Designing a minibinder for 3-isopropylmalate dehydratase small subunit 1

A glutamate stands among the hydrophobic side chains of a helix in the target, 3-isopropylmalate dehydratase small subunit 1. An 84-residue helical minibinder lies across this patch.

Target sequence: MDKFTLITAKAAPMMAANTDTDVIMPKQFLKGIDRKGLDRGVFFDLRFNLDGTPNEKFILNQADWQGSQFLVVGPNFGCGSSREHAVWGLKQLGIRALIGTSFAGIFNDNCLRNGVLTICVSDQEIEQIATTVSNPATNTISVDLEGQKVLTENGEIAFDVDPLKKEMLIKGLDAVGFTLSMKDDILAFEQSYFKANPWLKL

Starting binder: SEDEELRLKLYSYFILELGRMSMAQLARVVQYSARYAKDKISKEELKKKISKVVPDYSDEEIEHLVEQAKNAKEEYEEERRRRQ

Predicted structure:
Amino acid sequence: MDKFTLITAKAAPMMAANTDTDVIMPKQFLKGIDRKGLDRGVFFDLRFNLDGTPNEKFILNQADWQGSQFLVVGPNFGCGSSREHAVWGLKQLGIRALIGTSFAGIFNDNCLRNGVLTICVSDQEIEQIATTVSNPATNTISVDLEGQKVLTENGEIAFDVDPLKKEMLIKGLDAVGFTLSMKDDILAFEQSYFKANPWLKL
Amino acid sequence: SEDEELRLKLYSYFILELGRMSMAQLARVVQYSARYAKDKISKEELKKKISKVVPDYSDEEIEHLVEQAKNAKEEYEEERRRRQ
């Protein structure tokens, strides 16, 4: 996985409240066994007209926001069913961070497991960021994970992140990679713990 | 080994609980989840066992852990079928 320390990229506003996982990843894209090609399904009903042509009104189809690595989102983004496919698709589309005020709990967990940073800021702060990135002249921002700041033309905005999750993202470790980095410690703990507490070993 | 591979898969699903869970609690949750994944205990029995290991978790939080164990089981079984 790519490391996340400081990323400077375009950000696109998608401020609708309660954007659910069916909007992010429609059910017809959930049938694959592997993770490939899910980026085509991301926001499918918003990205494409009924005739299959790109919807020119969708922000990520517009030249000034194509290739955005950040989404500035409305509240409760990722609500609905617990579909990790939505996060896989967002990552395949190139999204590295989501900036909002709140995220649905299971979706938030899935983002962090897959190395997608979720940033919670205040209502006033999200309005400032959304206004800034809605202007193509100022839609390039920096997300500095080491310094825990979002840097825009109109100033910087601090955010909190759990130190463990910060380490995983900086090192480019997903949950599997982080677990494997601790493998020897985990196995040593198991051996010692269940040797000392044999009635707990199953 | 296959048992070690399964437990490491389960740890990867639960590792973000570390801090709120102690390492001892995490190891016990993984052990019960491995028995569930091997069909040695039911989903309902797993829920009961986990709730005793982490008594400060809500019913919703326990259901989420049980769902994560189910997801880990399905992913592990799929990966094994692909190697056949």
């Amino acid at each position: 996985m790519d490391k996340f320390t400081l990323i400077t990229a375009k950000a696109a506003p998608m401020m609708a409240a309660n954007t659910d996982t069916d909007v992010i990843m429609p059910k017809q894209f959930l049938k694959g066994i592997d993770r490939k090609g899910l980026d085509r399904g991301v926001f499918f009903d918003l990205r494409f007209n009924l005739d299959g042509t790109p919807n020119e009104k969708f922000i990520l189809n517009q030249a000034d926001w194509q290739g955005s690595q950040f989404l500035v989102v409305g509240p409760n983004f990722g609500c609905g069913s617990s579909r990790e496919h939505a996060v896989w698709g967002l990552k395949q589309l190139g999204i590295r961070a989501l900036i909002g005020t709140s995220f649905a709990g299971i979706f938030n967990d899935n983002c962090l497991r897959n190395g997608v940073l979720t940033i919670c800021v205040s209502d006033q702060e999200i309005e400032q960021i959304a206004t800034t990135v809605s202007n193509p002249a100022t839609n390039t921002i920096s997300v500095d994970l080491e310094g825990q700041k979002v840097l825009t033309e109109n100033g910087e905005i601090a955010f909190d992140v759990d130190p463990l999750k910060k380490e995983m993202l900086i090192k480019g470790l997903d949950a599997v990679g982080f677990t494997l980095s601790m493998k020897d410690d985990i196995l040593a703990f198991e051996q010692s713990y269940f040797k000392a507490n044999p009635w707990l070993k199953l | 080994s296959e048992d070690e591979e399964l437990r490491l898969k389960l740890y990867s699903y639960f590792i973000l609980e570390l801090g709120r869970m102690s390492m001892a609690q995490l190891a016990r949750v993984v052990q019960y989840s491995a028995r569930y994944a091997k069909d040695k205990i039911s989903k309902e029995e797993l829920k009961k066992k986990i709730s005793k290991v982490v008594p400060d978790y809500s019913d919703e939080e326990i259901e989420h852990l049980v769902e994560q164990a189910k997801n880990a089981k399905e992913e592990y079984e799929e990966e094994r079928r692909r190697r056949q």

All structures and binding effects here are predicted by computation, not measured. Initially, binder R7 and Y11 in helix 1 meet that glutamate, target E190. Helix 2 covers target F189, Y193 and F194, and helix 4 touches target I106. Each binder mutant is compared with the parent sequence, the best design so far, and its mutations are kept only if it does better.

What comes of E to W at position 17, R to Q at 28 and I to V at 62? Predicted affinity is about unchanged. In helix 2, Q28 trades arginine's packing against target Y193 and L200 for a hydrogen bond to Y193. Binder W17 reaches target D109, while position 62 makes no lasting contact.

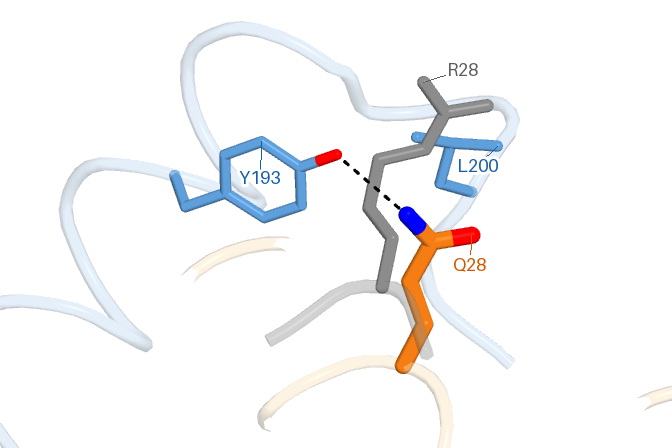
R to Q at position 28 beside target Y193 and L200, with the old side chain gray, the new one orange and target residues blue. In every panel, a dashed line is a polar contact in that particular model; the description keeps to bonds found in a majority of the models.

What about Y to A at position 13, Q to R at 68 and E to D at 78? The computed effect is neutral. Binder R68 forms a salt bridge with target D109 but approaches the like-charged R113, and position 13 loses its backbone hydrogen bond to that arginine. Gains and losses may cancel.

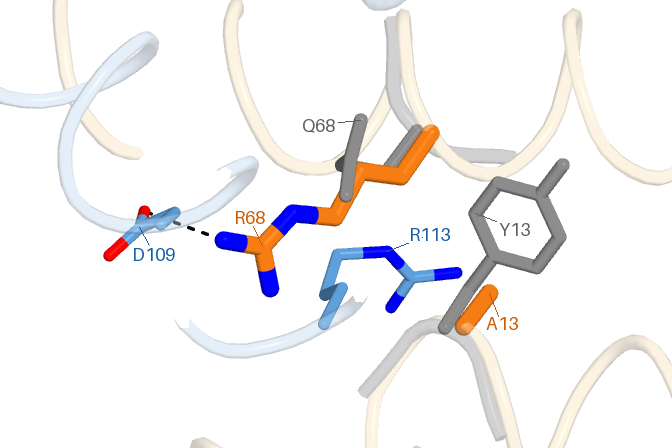
Q to R at position 68 and Y to A at 13, with target D109 and R113.

How does E to W at position 17 fare with E to K at 60 and Q to M at 68? This mutant outperforms in silico and becomes the parent sequence. W17 and M68 only graze the target, around D109, and K60 has no steady partner. The benefit may be indirect, since binder Y13 and E67 gain hydrogen bonds to target E84 and S82, respectively.

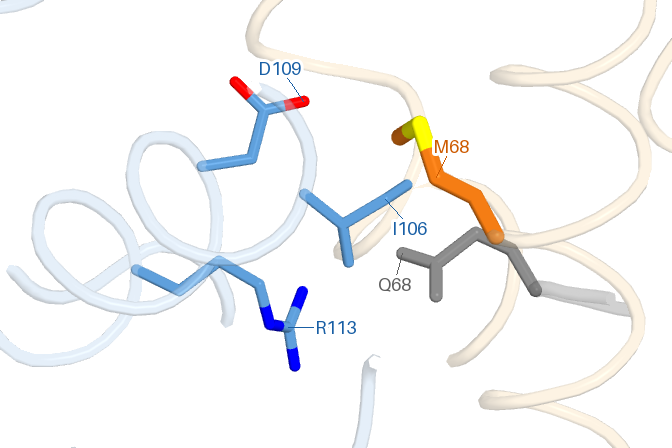
Q to M at position 68, with target I106, D109 and R113.

What follows from I to Y at position 15, L to F at 16 and R to Q at 82? Together they are expected to reduce affinity. In helix 1, Y15 adds contacts with target M168 and A175, while F16 exchanges target M168 for K165. Two neighboring rings may be too bulky here.

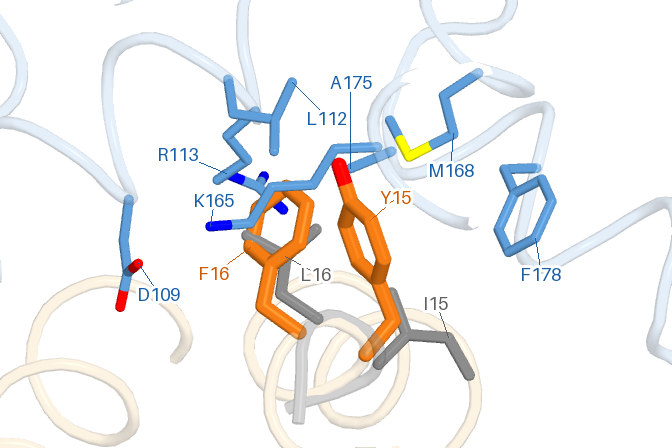
I to Y at position 15 and L to F at 16, with target L112, K165, M168, A175 and F178.

And Y to R at position 11 with L to Y at 18? The pair is computed to be unfavorable. R11 replaces tyrosine's packing and hydrogen bond at target E190 with a salt bridge, but binder R7 loses its own bridge there, perhaps through competition. Binder E4 also releases target K183, while Y18, in a loop, settles against target M182.

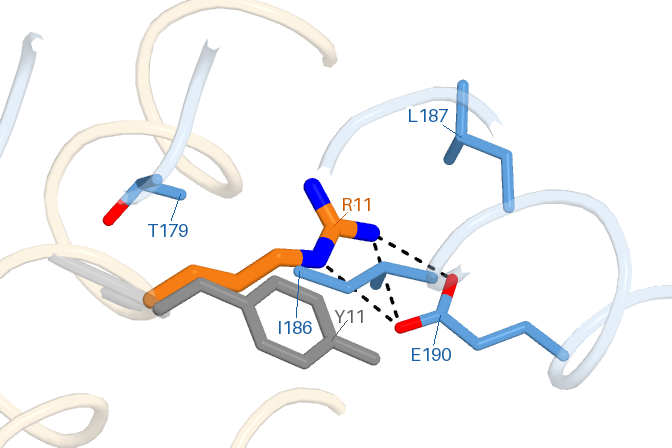
Y to R at position 11, with target I186 and E190.

What does R to Q at position 28 do alongside E to D at 75? The combination is expected to enhance affinity and is carried forward. Q28 again hydrogen bonds to target Y193. In helix 4, the shorter D75 keeps the salt bridge to target R35 without crowding the target's acidic E84. Since Q28 appeared earlier in a neutral mutant, reduced repulsion is a plausible explanation, though neither mutation is isolated.

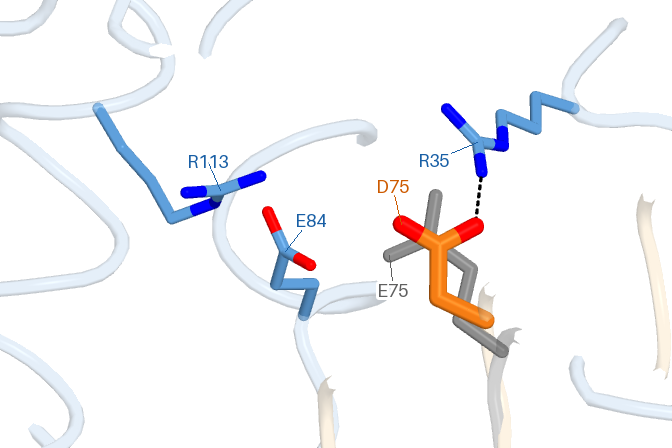
E to D at position 75, with target R35, E84 and R113.

How do Q to L at position 28 and N to S at 71 compare? They underperform in silico. L28 lies against target Y193 and F194 but cannot supply glutamine's hydrogen bond. The shorter S71 still bonds to target S82 but no longer to its backbone, and binder E67 lets go of that serine too.

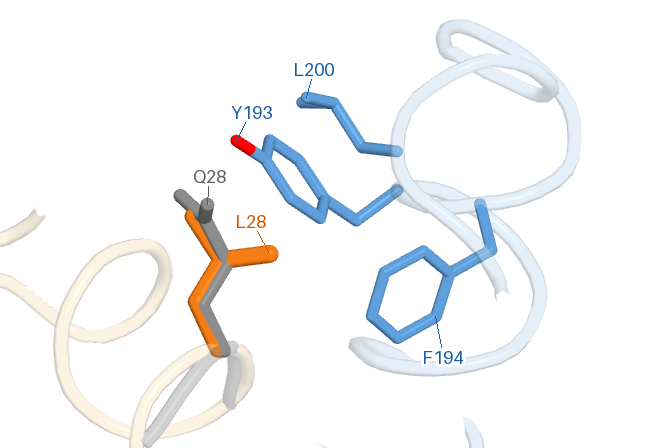
Q to L at position 28, with target Y193, F194 and L200.

What happens with L to F at position 16 and M to Y at 68? The result is computed to be unfavorable. F16 shifts from target D109 and K165 toward L112 and R113. Binder Y68 gains a hydrogen bond to target D109 as binder W17 and H64 lose theirs, so it may displace useful partners.

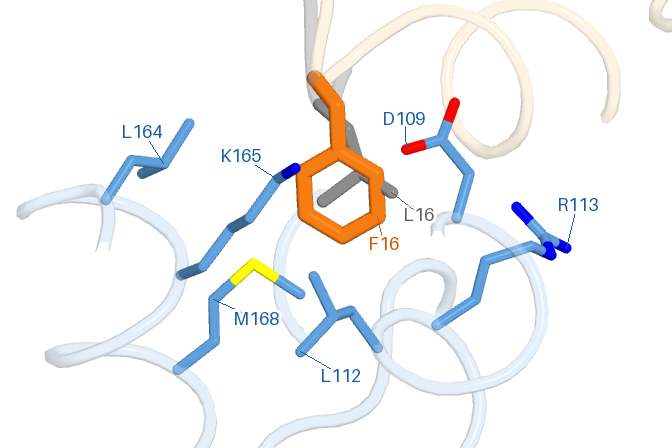
L to F at position 16, with target D109, L112, R113, K165 and M168.

What of I to W at position 15 with H to F at 64? These are expected to reduce affinity greatly. F64 cannot make histidine's hydrogen bond to target D109, and the bond from binder W17 also disappears. W15 spreads onto target M168 and A175 while binder L16 loses hold of that methionine, suggesting crowding.

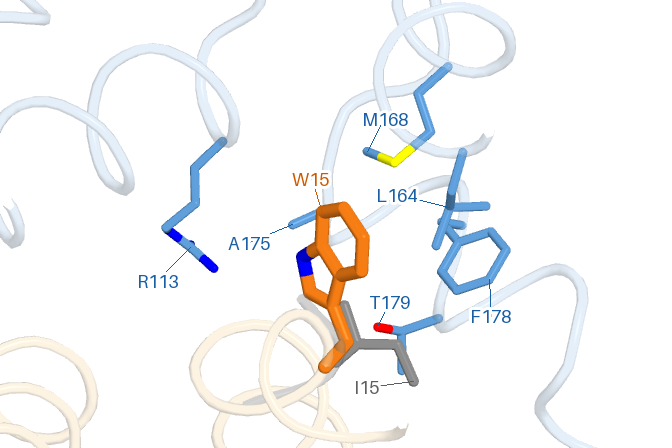
I to W at position 15, with target M168, A175 and F178.

Where do Y to E at position 13, L to F at 16 and V to I at 30 lead? This mutant underperforms by a wide margin in silico. E13 gives up tyrosine's hydrogen bond to target E84, which may also repel it. F16 again moves toward target L112 and R113, and binder E4 and R7 shed contacts, as though helix 1 has shifted.

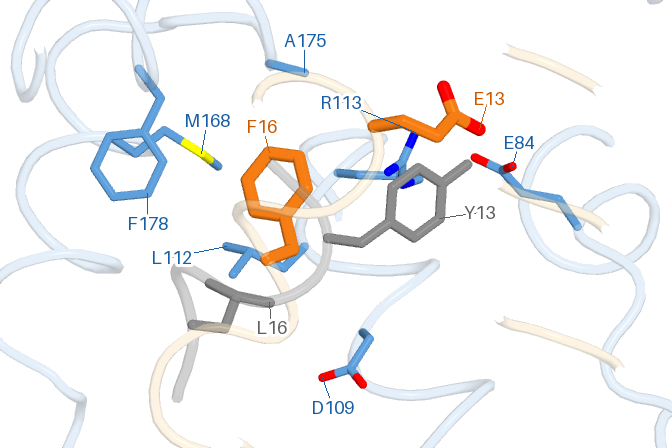
Y to E at position 13 and L to F at 16, with target E84, L112 and R113.

What is the effect of A to I at position 24 and E to A at 74? It is computed to be strongly unfavorable. I24 meets the same target rings as alanine, F189 and Y193, with more bulk, while A74 removes a salt bridge to target R83. Either could be responsible.

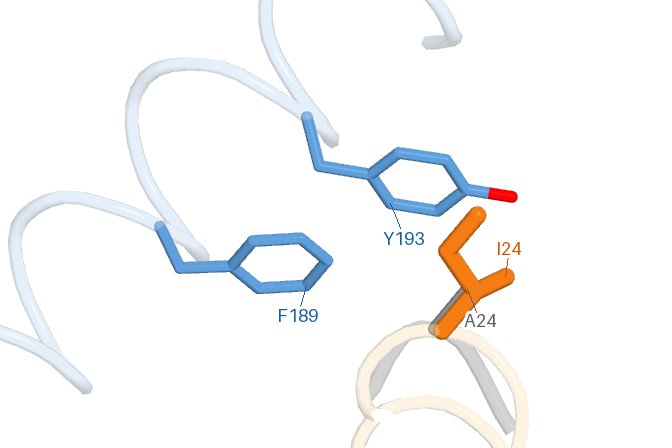
A to I at position 24, with target F189 and Y193.

How about Y to E at position 11, E to K at 74 and R to L at 82? The set is expected to reduce affinity sharply. E11 pairs with target K183 but abandons packing on target I186 and puts negative charge beside E190. Binder K74 forfeits the bridge to target R83, and L82's new contact with target I33 apparently cannot compensate.

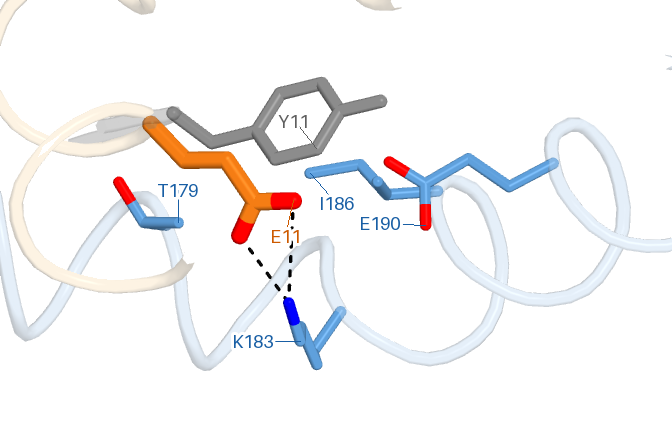
Y to E at position 11, with target K183, I186 and E190.

What results from A to P at position 24, Q to R at 28 and M to Q at 68? The mutant underperforms in silico. P24 retains alanine's contacts, although proline may strain a helix. R28 returns to packing without the hydrogen bond to target Y193. Binder Q68 rests on target I106, and binder W17 loses its bond to target D109.

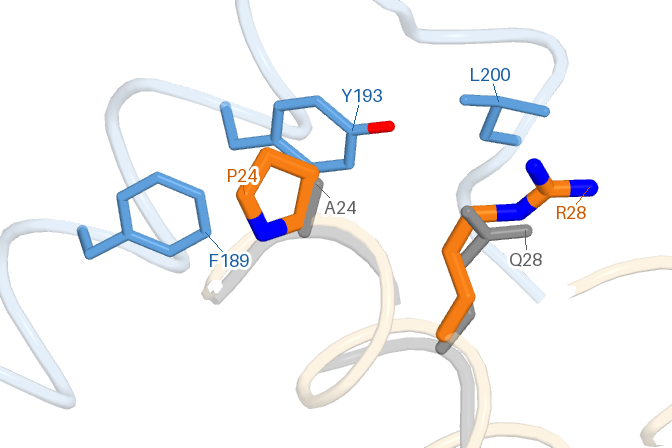
A to P at position 24 and Q to R at 28, with target F189, Y193 and L200.

What if A to P at position 24 and Q to R at 28 come with D to K at 75? This too is computed to be unfavorable. P24 and R28 behave as before. K75 reaches target W88 but replaces a salt bridge with positive charge near target R35 and R113.

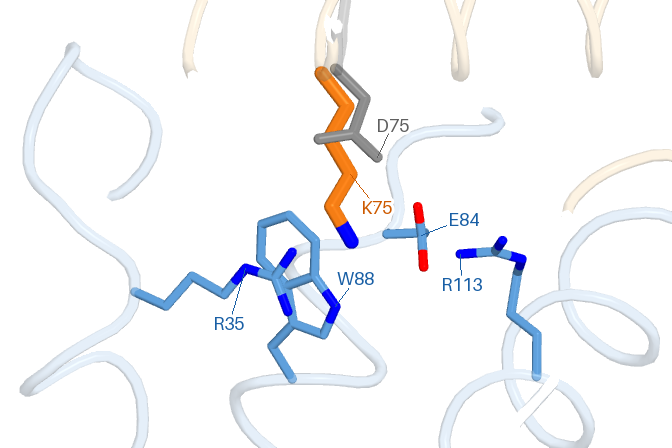
D to K at position 75, with target R35, W88 and R113.

How do L to A at position 16, Y to Q at 32 and R to Q at 35 fare? They outperform in silico and enter the parent sequence. A16 only brushes the target, while binder S12 and I15 gain packing on target A175 and L112, respectively. A smaller side chain may let helix 1 seat better. Both glutamines preserve contact with target L202.

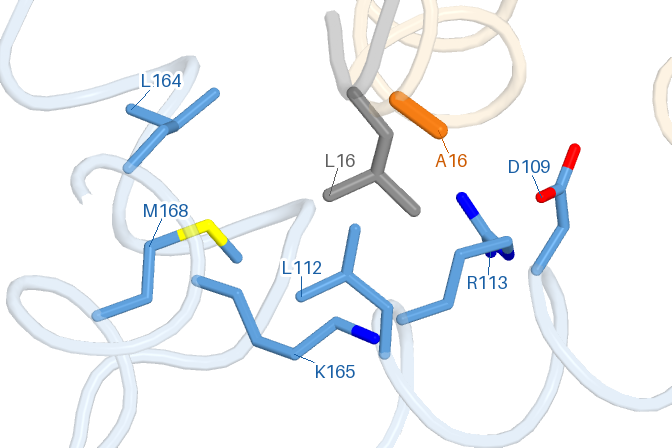
L to A at position 16, with target D109, L112, K165 and M168.

What comes of L to F at position 8, A to T at 16 and A to G at 27? They are expected to reduce affinity. F8 moves from target K183 to V176, T179 and L180, and binder E4 loses its salt bridge. T16 presses on target L112, while G27 surrenders most of alanine's contact with target F189 and F194.

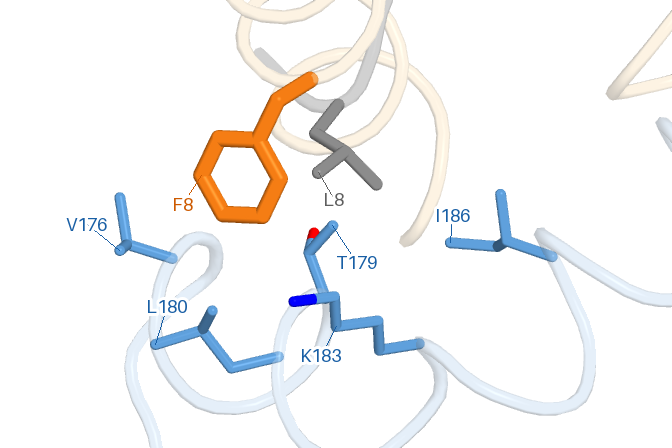
L to F at position 8, with target V176, T179, L180 and K183.

And L to M at position 18 with R to K at 20? These loop mutations are computed to be favorable and are kept. M18 holds target M182 but loses target L164, and binder K20 just grazes target D162. The contacts do not explain the gain.

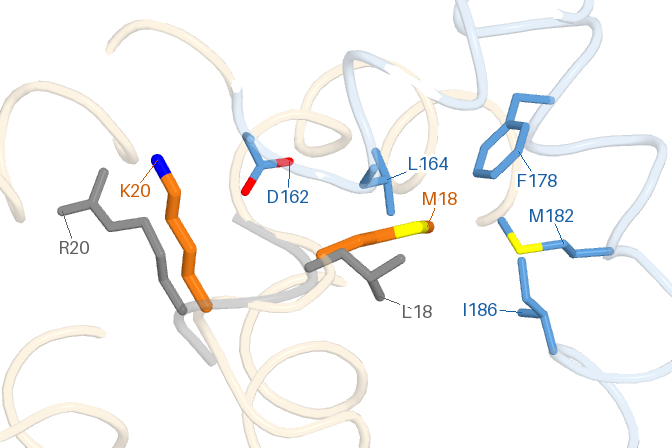
L to M at position 18 and R to K at 20, with target D162, L164 and M182.

That mutant is the best overall. It far outperforms the starting binder in silico, and its interface is confidently predicted.

Final binder: SEDEELRLKLYSYFIAWMGKMSMAQLAQVVQQSAQYAKDKISKEELKKKISKVVPDYSDKEIEHLVEMAKNAKEDYEEERRRRQ

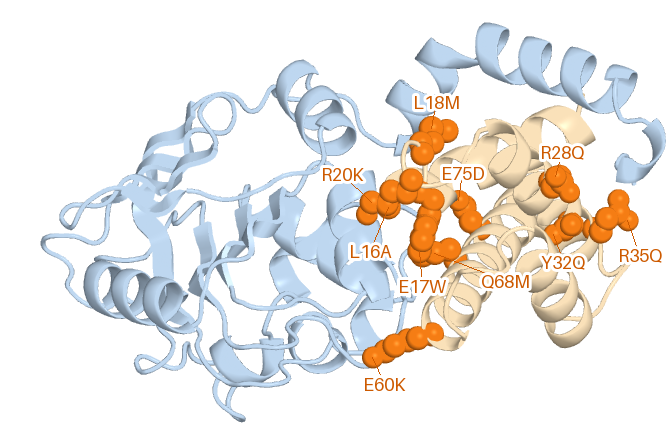
The final complex, with the target pale blue, the binder pale orange and side chains that differ from the start as orange spheres.

What does this target want from a binder? Because the mutations come in groups, individual preferences are inferences. In helix 1, the predictions favor R7 and Y11 around target E190, leucine at 8 against target K183, and tyrosine at 13 bonding to target E84. They also favor isoleucine at 15 beside a small alanine at 16, and methionine at loop position 18.

In helix 2, they favor alanines at 24 and 27 against the target's aromatic rings, with glutamines at 28 and 31 bonding to target Y193 and the nearby backbone. In helix 4, they favor H64 and M68 at target I106 and D109, binder E67 and N71 at target S82, and aspartate at 75 facing target R35. Glutamate at 74 also seems worth keeping, although its salt bridge is not among the final contacts.

The predictions argue against aromatic bulk at binder positions 15 and 16, isoleucine or proline at 24, charge at 11, an acid at 13 and lysine at 74 or 75. Added packing repeatedly fails to help when existing hydrogen bonds or salt bridges are lost along with it.